Scientist: This site poses a mixed chemical problem. Positively charged arginines sit beside greasy proline, valine and tryptophan, so a binder has to satisfy charge and bury hydrophobic surface side by side. The target is an antibiotic biosynthesis monooxygenase from an unclassified Caulobacter, and the binder is an 80-residue minibinder.

Target: METRVAIQAAFAPLPGQEAQVETVLRRMVGFTRAEPGCRRYDLFRTEAGFLLHEVYDDQAALEAHRAAGYFADYRRDIVPLLAWPITVTALAPLDAAAGNAAVDGVFGG

Starting binder: GVSLEELEEMIEEIIEEMKEEVYEEQPGISPKIVEEEAELSKELVKEFLEGELDEKSPEEMRERVYNLSLKLFGPLIILN

Predicted complex (target, then binder):
Amino acid sequence: METRVAIQAAFAPLPGQEAQVETVLRRMVGFTRAEPGCRRYDLFRTEAGFLLHEVYDDQAALEAHRAAGYFADYRRDIVPLLAWPITVTALAPLDAAAGNAAVDGVFGG
Amino acid sequence: GVSLEELEEMIEEIIEEMKEEVYEEQPGISPKIVEEEAELSKELVKEFLEGELDEKSPEEMRERVYNLSLKLFGPLIILN
């Protein structure tokens, strides 16, 4: 449970579907940030569409996120709205703001 | 037309083949993630296409299954 998992997901909406994609992703932001194992779930607009930067406590936390019922709902709702598959990239942090792992009582992870 | 059983068989064949490609290209990938994504993808492809069974030939349906499977399962190809 000590190795953080960082990923990036990029979304390319079909023309005219940008607002609906944003709606689906904002719903996921609300659900995912409530997960005990989620450390970061930030949504960005890009020239091609949208991007999520996600950080989880460990592999098990990422697996729990993907097993949630709202994760299946999100994939169902978003896939018809996209021009290309969601592009997911694993990230290995080289220089990221350190979590405060030594302070257990602060709920930082 | 295509029966529901034929659709399920197409989905199974196509996504299992995509899983094999993922394991070959990314031998260190988490099997739990791959299996969970594959099962979710199978369920969603079936849900999307089960209303079209009478409308498509087997060849047309296989093409639709492939394209949807790629959209749903494709994200694993670039993990790691």

Colleague: Structures and binding outcomes alike are computed here, not measured, so whether any of these designs really binds is unknown. The starting design is the first reference.

Scientist: Take binder helix 3 first. What do Leu70→Phe and Leu72→Tyr do together?

Colleague: The variant is a better predicted binder, so both replacements carry forward. Leu70 only grazes target Pro85, whereas Phe70 rests firmly against it. Leu72 touches Val79; Tyr72 keeps that contact, adds Pro80, and its side chain hydrogen-bonds to the backbone of Arg76. Probably the larger aromatic surface helps, though the pair can't be separated.

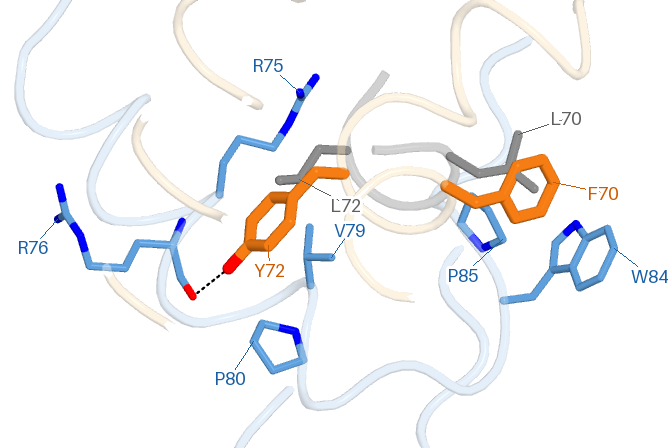
Close-up of Leu70→Phe and Leu72→Tyr, old side chains gray, new ones orange, and target Arg75, Arg76, Val79, Pro80, Trp84 and Pro85 blue. Here and below, any dashes link polar atoms that lie close in one sampled model; only those that persist from model to model count as bonds in the text.

Scientist: Now Leu44→Val, on binder helix 2, with Phe70→Tyr on helix 3?

Colleague: This one is a much poorer predicted binder, and the reference stays. In the reference, Leu44 lies against target Arg75 and Arg76, and Phe70 against Pro85. With both replaced, the model finds no placement it trusts, so the new contacts can't be read. Valine's smaller side chain may fill less space by the arginines, but either replacement could be responsible.

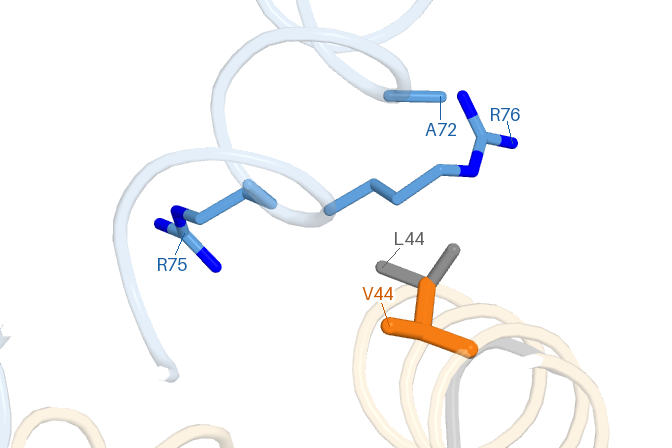
Close-up of Leu44→Val, laid onto the earlier design's pose, with target Ala72, Arg75 and Arg76.

Scientist: What if position 44 gets bigger instead: Leu44→Phe, with Met18→Leu on helix 1?

Colleague: It underperforms the reference by a wide margin in silico. Met18 has no steady target contact to lose, while Leu44 covers Arg75 and Arg76. The variant's pose is again unreliable. Phenylalanine may be too bulky here, but the pairing leaves that open.

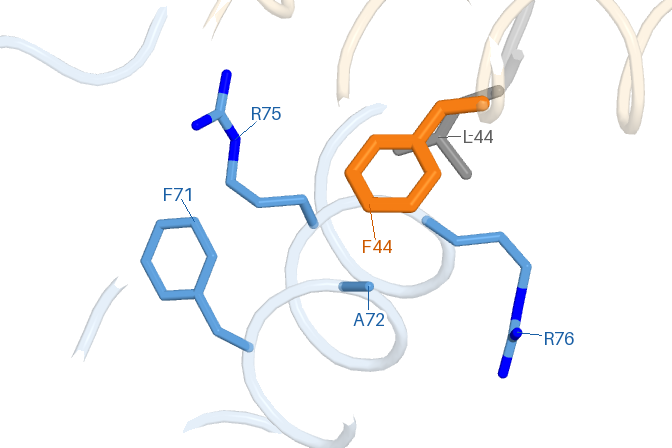
Close-up of Leu44→Phe with target Phe71, Ala72, Arg75 and Arg76.

Scientist: Next, Phe70→Lys, plus Ile78→Leu in the loop near the binder's C-terminus?

Colleague: A poorer predicted binder, so neither is kept. Phe70's firm contact with target Pro85 shrinks to a light touch from Lys70. Leu78 trades a faint contact with Pro85 for a solid one with Val88, which doesn't make up the difference. A charged chain likely suits a proline surface less well than an aromatic ring.

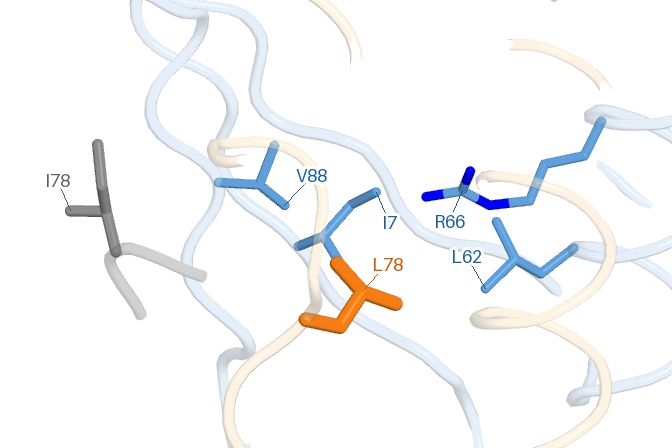
Close-up of Ile78→Leu, the old binder laid onto the new pose, with target Ile7, Leu62, Arg66 and Val88.

Scientist: And Glu47→Trp on helix 2 with Lys71→Val on helix 3?

Colleague: In silico, the variant underperforms badly, and the reference is unchanged. Glu47 forms a salt bridge with target Arg76; Lys71 lies along Val79 while its side chain hydrogen-bonds to the backbone of Leu82. No dependable pose emerges once both are replaced. Losing these polar partners is a plausible cause, with the shares unknown.

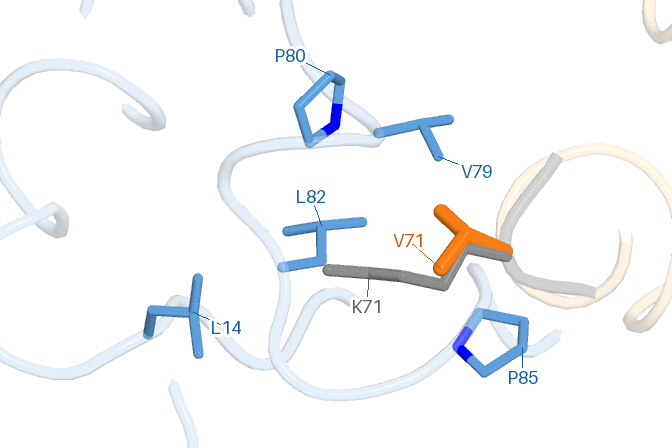
Close-up of Lys71→Val, laid onto the earlier design's pose, with target Leu14, Val79, Pro80, Leu82 and Pro85.

Scientist: Does methionine work on helix 2, as Ile33→Met and Leu44→Met?

Colleague: No, it makes a poorer predicted binder. Met44 holds on to Arg76 but loses Arg75, and Met33 keeps only a weak touch on Gln59, without Arg66. Nearby, Lys32 loses Glu63 and Leu40 loses Phe71. Methionine's floppier chain may hold this surface less well.

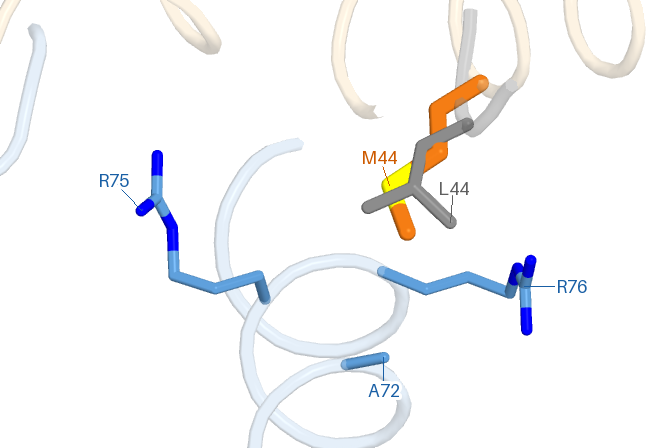
Close-up of Leu44→Met with target Ala72, Arg75 and Arg76.

Scientist: Try methionine on the other side, then: Tyr72→Met on helix 3 and Leu79→Met in the C-terminal loop?

Colleague: That variant is also a poorer predicted binder than the reference, which stands. Tyr72's side-chain hydrogen bond to the backbone of Arg76 disappears, as does its contact with Pro80. Met72 keeps Val79, and its own backbone bonds to Arg75. Residue 79 grazes Val88 either way. The likelier cost is the lost tyrosine hydroxyl and ring.

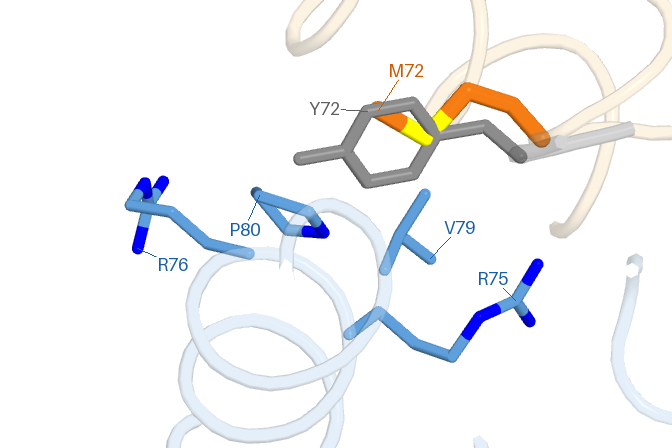
Close-up of Tyr72→Met with target Arg75, Arg76, Val79 and Pro80.

Scientist: What about Phe48→Tyr on helix 2 with Asp54→Glu in the loop after it?

Colleague: It outperforms the reference in silico, and both replacements carry forward. The contacts don't say why: Tyr48 lies on target Pro80 just as Phe48 does, and residue 54 has no steady target contact before or after.

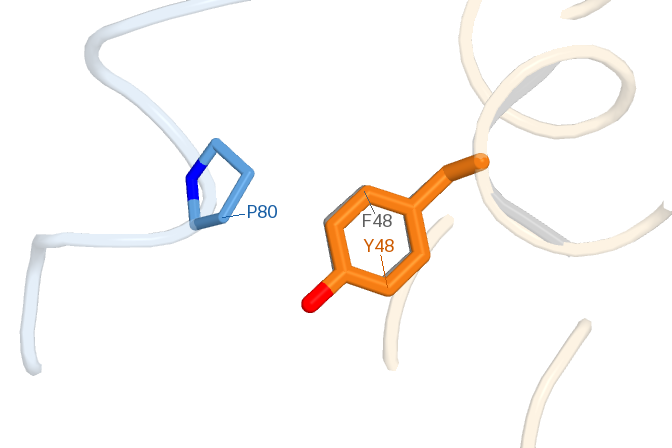
Close-up of Phe48→Tyr with target Pro80.

Scientist: From there, Lys71→Ile on helix 3 and Leu79→Gln in the C-terminal loop?

Colleague: A much poorer predicted binder, so Lys71 and Leu79 stay. The reference has Lys71 against Val79 and bonded to the backbone of Leu82, with Leu79 against Val88. The variant has no trustworthy pose. Isoleucine can't make lysine's hydrogen bond, and glutamine puts a polar group where leucine meets valine; either may matter.

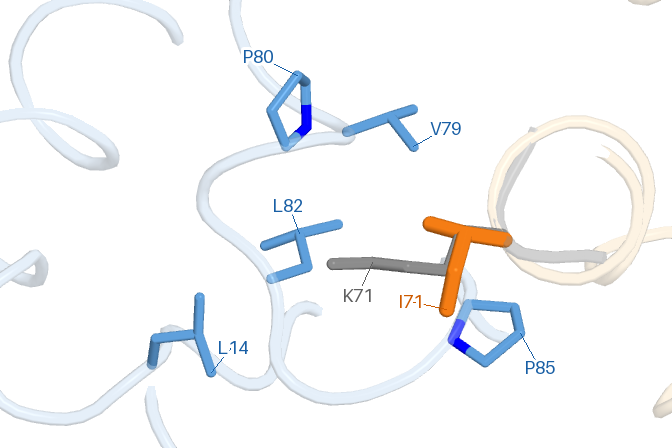
Close-up of Lys71→Ile with target Leu14, Val79, Pro80, Leu82 and Pro85.

Scientist: Now Phe70→Gln and Leu76→Phe, both on helix 3?

Colleague: The variant falls far short of the reference in silico. Phe70 covers target Trp84 and Pro85, but Gln70 only brushes Pro85. Phe76 gains faint touches on Arg75 and Val88, while Ile78 loses Trp84 and Pro85. Swapping an aromatic ring for a polar chain probably gives up hydrophobic contact, though Phe76 may contribute.

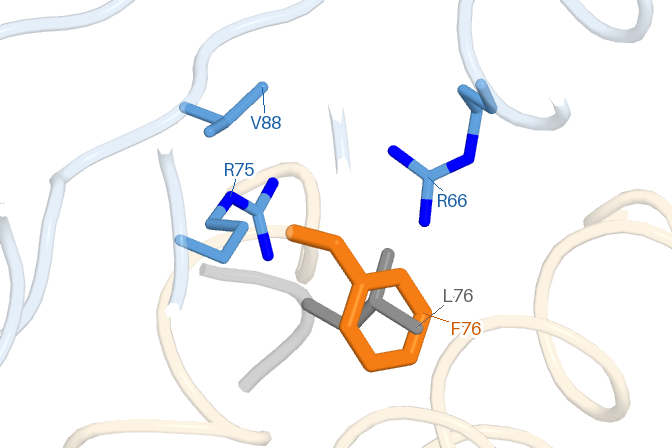
Close-up of Leu76→Phe, the old binder laid onto the new pose, with target Arg66, Arg75 and Val88.

Scientist: And Glu37→Ile on helix 2 with Ile78→Glu in the C-terminal loop?

Colleague: Predicted binding is much poorer, and the reference holds. Glu37 bridges target Arg66 and Arg75, and Ile78 sits on Trp84 and Pro85. The variant removes a negative charge facing arginines and places one against a hydrophobic patch, a probable double mismatch. Its pose is too uncertain to show which matters more.

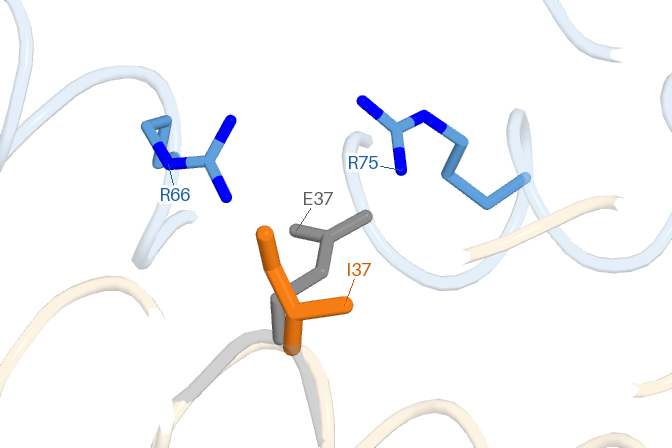
Close-up of Glu37→Ile, laid onto the earlier design's pose, with target Arg66 and Arg75.

Scientist: What happens with Ile33→Glu on helix 2 and Gly74→Tyr on helix 3?

Colleague: This variant is a much poorer predicted binder too. Both original residues make only light contact, Ile33 with Gln59 and Arg66, Gly74 with Pro85, so little visible contact is at stake. The model can't place the variant with confidence, and the contacts don't explain the size of the drop. Tyrosine's bulk in place of glycine is one possible reason.

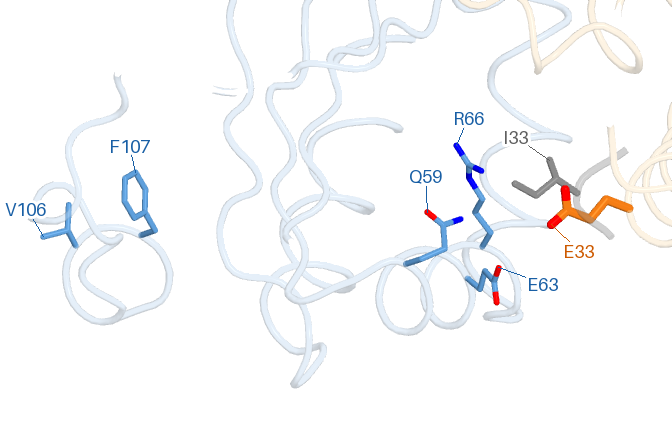
Close-up of Ile33→Glu with target Gln59, Glu63, Arg66, Val106 and Phe107.

Scientist: Leu44→Phe again, this time with Glu47→Gln, both on helix 2?

Colleague: It underperforms heavily in silico, so nothing changes. Leu44 contacts Arg75 and Arg76, and Glu47 forms a salt bridge with Arg76. Glutamine is neutral and can't form that bridge, a likely loss, but Phe44 changes alongside it and the pose isn't reliable.

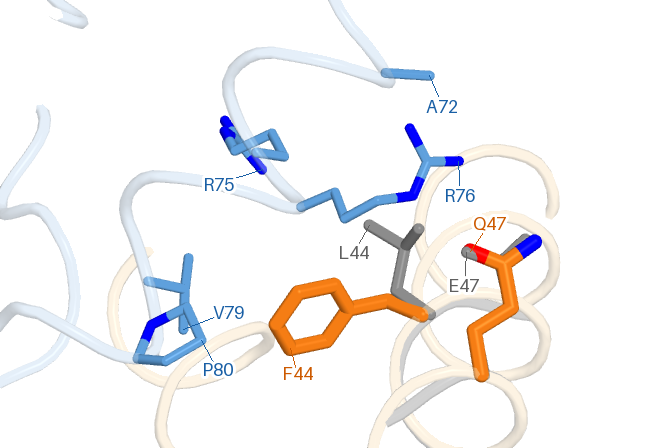
Close-up of Leu44→Phe and Glu47→Gln, laid onto the earlier design's pose, with target Ala72, Arg75, Arg76, Val79 and Pro80.

Scientist: What of Tyr48→Trp on helix 2 with Leu76→Met on helix 3?

Colleague: A better predicted binder, and both replacements join the reference. Tyr48 meets only Pro80; Trp48 also covers Arg76 and Val79, and its side chain hydrogen-bonds to the backbone of Arg76. Residue 76 has no steady target contact in either design. The binder shifts: Leu68 reaches Pro80 and Lys71 reaches Trp84, while Lys32 and Glu37 lose salt bridges to Glu63 and Arg66. Tryptophan's larger surface plausibly outweighs those losses.

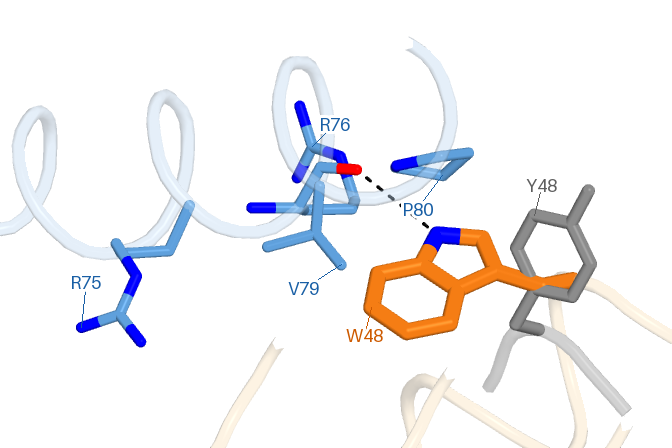
Close-up of Tyr48→Trp with target Arg75, Arg76, Val79 and Pro80.

Scientist: In this new pose, how do Ile33→Glu and Leu44→Phe fare together?

Colleague: Much worse than the reference, by prediction. Ile33 now has no steady target contact, whereas Leu44 still touches Arg76. The variant gives no pose worth interpreting. Phenylalanine's extra size may be the trouble, but the pair leaves that unsettled.

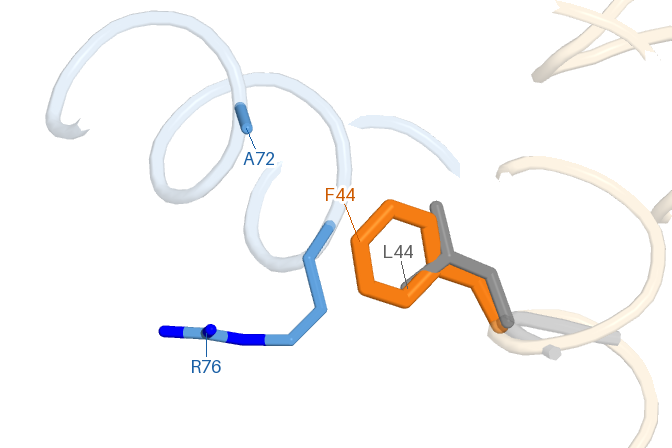
Close-up of Leu44→Phe, laid onto the earlier design's pose, with target Ala72 and Arg76.

Scientist: Glu43→Lys on helix 2 and Ile77→Phe on helix 3?

Colleague: The result is a much poorer predicted binder, although neither residue has steady target contact before or after. The binder shifts, and Trp48 loses its hydrogen bond to Arg76 and its contacts with Arg76 and Val79. Ile33 and Glu37 gain contacts around Glu63 and Arg66. The lost tryptophan contacts may account for the drop; what triggers the shift is unclear.

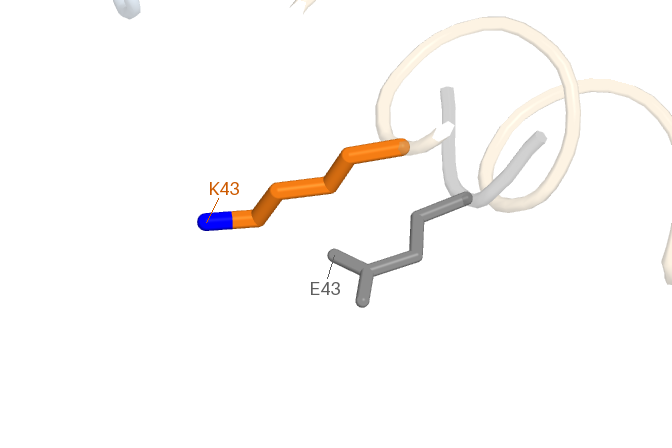
Close-up of Glu43→Lys, with no target residue close enough to be drawn.

Scientist: Leu44→Phe with Leu68→Thr on helix 3?

Colleague: Far poorer in silico than the reference. Phe44 actually touches more of the target, reaching Ala72, Arg75 and Arg76, but Thr68 loses Leu68's contact with Pro80. Trp48 again loses Arg76 and Val79, while Lys32 and Glu37 regain salt bridges to Glu63 and Arg66. Those bridges apparently don't compensate for the hydrophobic losses.

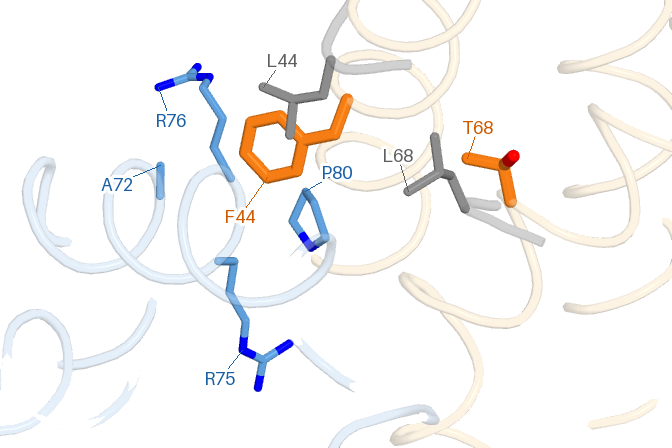
Close-up of Leu44→Phe and Leu68→Thr with target Ala72, Arg75, Arg76 and Pro80.

Scientist: And Trp48→Tyr, with Glu36→Lys, both on helix 2?

Colleague: That is a much poorer predicted binder, so Trp48 stays. Tyr48 keeps Pro80 but gives up Arg76 and Val79. The pose shifts as well, costing Leu68 its contact with Pro80 and Lys71 its contact with Trp84. Residue 36 has no steady target contact either way. Tyrosine's smaller surface fits the result, though Lys36 isn't ruled out.

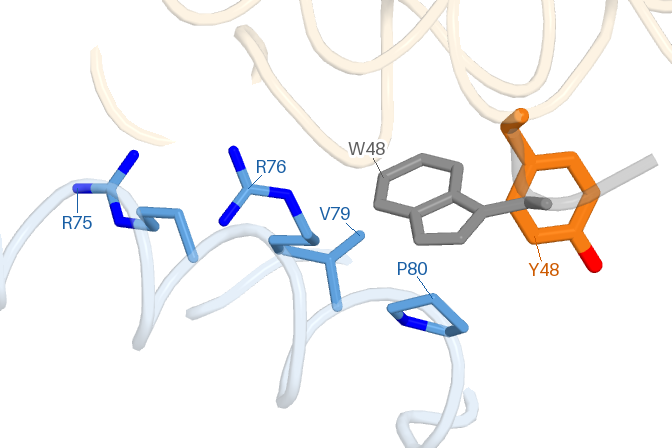
Close-up of Trp48→Tyr with target Arg75, Arg76, Val79 and Pro80.

Scientist: So which design comes out on top?

Colleague: The reference carrying Trp48, Glu54, Phe70, Tyr72 and Met76 is the best overall, and a much better predicted binder than the starting design.

Final binder: GVSLEELEEMIEEIIEEMKEEVYEEQPGISPKIVEEEAELSKELVKEWLEGELEEKSPEEMRERVYNLSFKYFGPMIILN

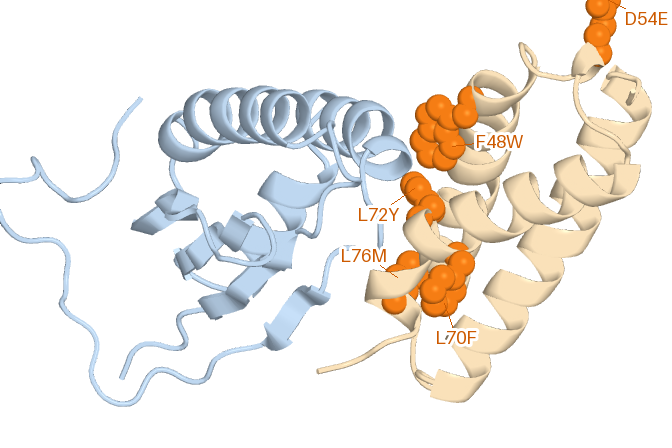
The whole final complex, target pale blue and binder pale orange, with side chains that differ from the start as orange spheres.

Scientist: What does this target want from a binder?

Colleague: The predictions favor broad aromatics over its hydrophobic patch: tryptophan at 48 for Arg76, Val79 and Pro80, phenylalanine at 70 for Trp84 and Pro85, and tyrosine at 72 beside Arg75. Leucine fits best at 44, where valine, methionine and phenylalanine all accompany poorer results, and at 68, against Pro80. Lysine suits 71, where it can bond to the backbone of Leu82 and lie on Trp84; valine and isoleucine both coincide with large drops. Position 78 favors isoleucine, on Trp84.

Avoid polar or charged chains at 70 and 78, and keep the glutamates at 37 and 47, with less certainty, since the best design improves even as Glu37 loses its bridge to Arg66. Even positions without target contact deserve care, as the Lys43 and Phe77 pair shows. Nearly all of this comes from paired replacements, so each position's own share remains an inference.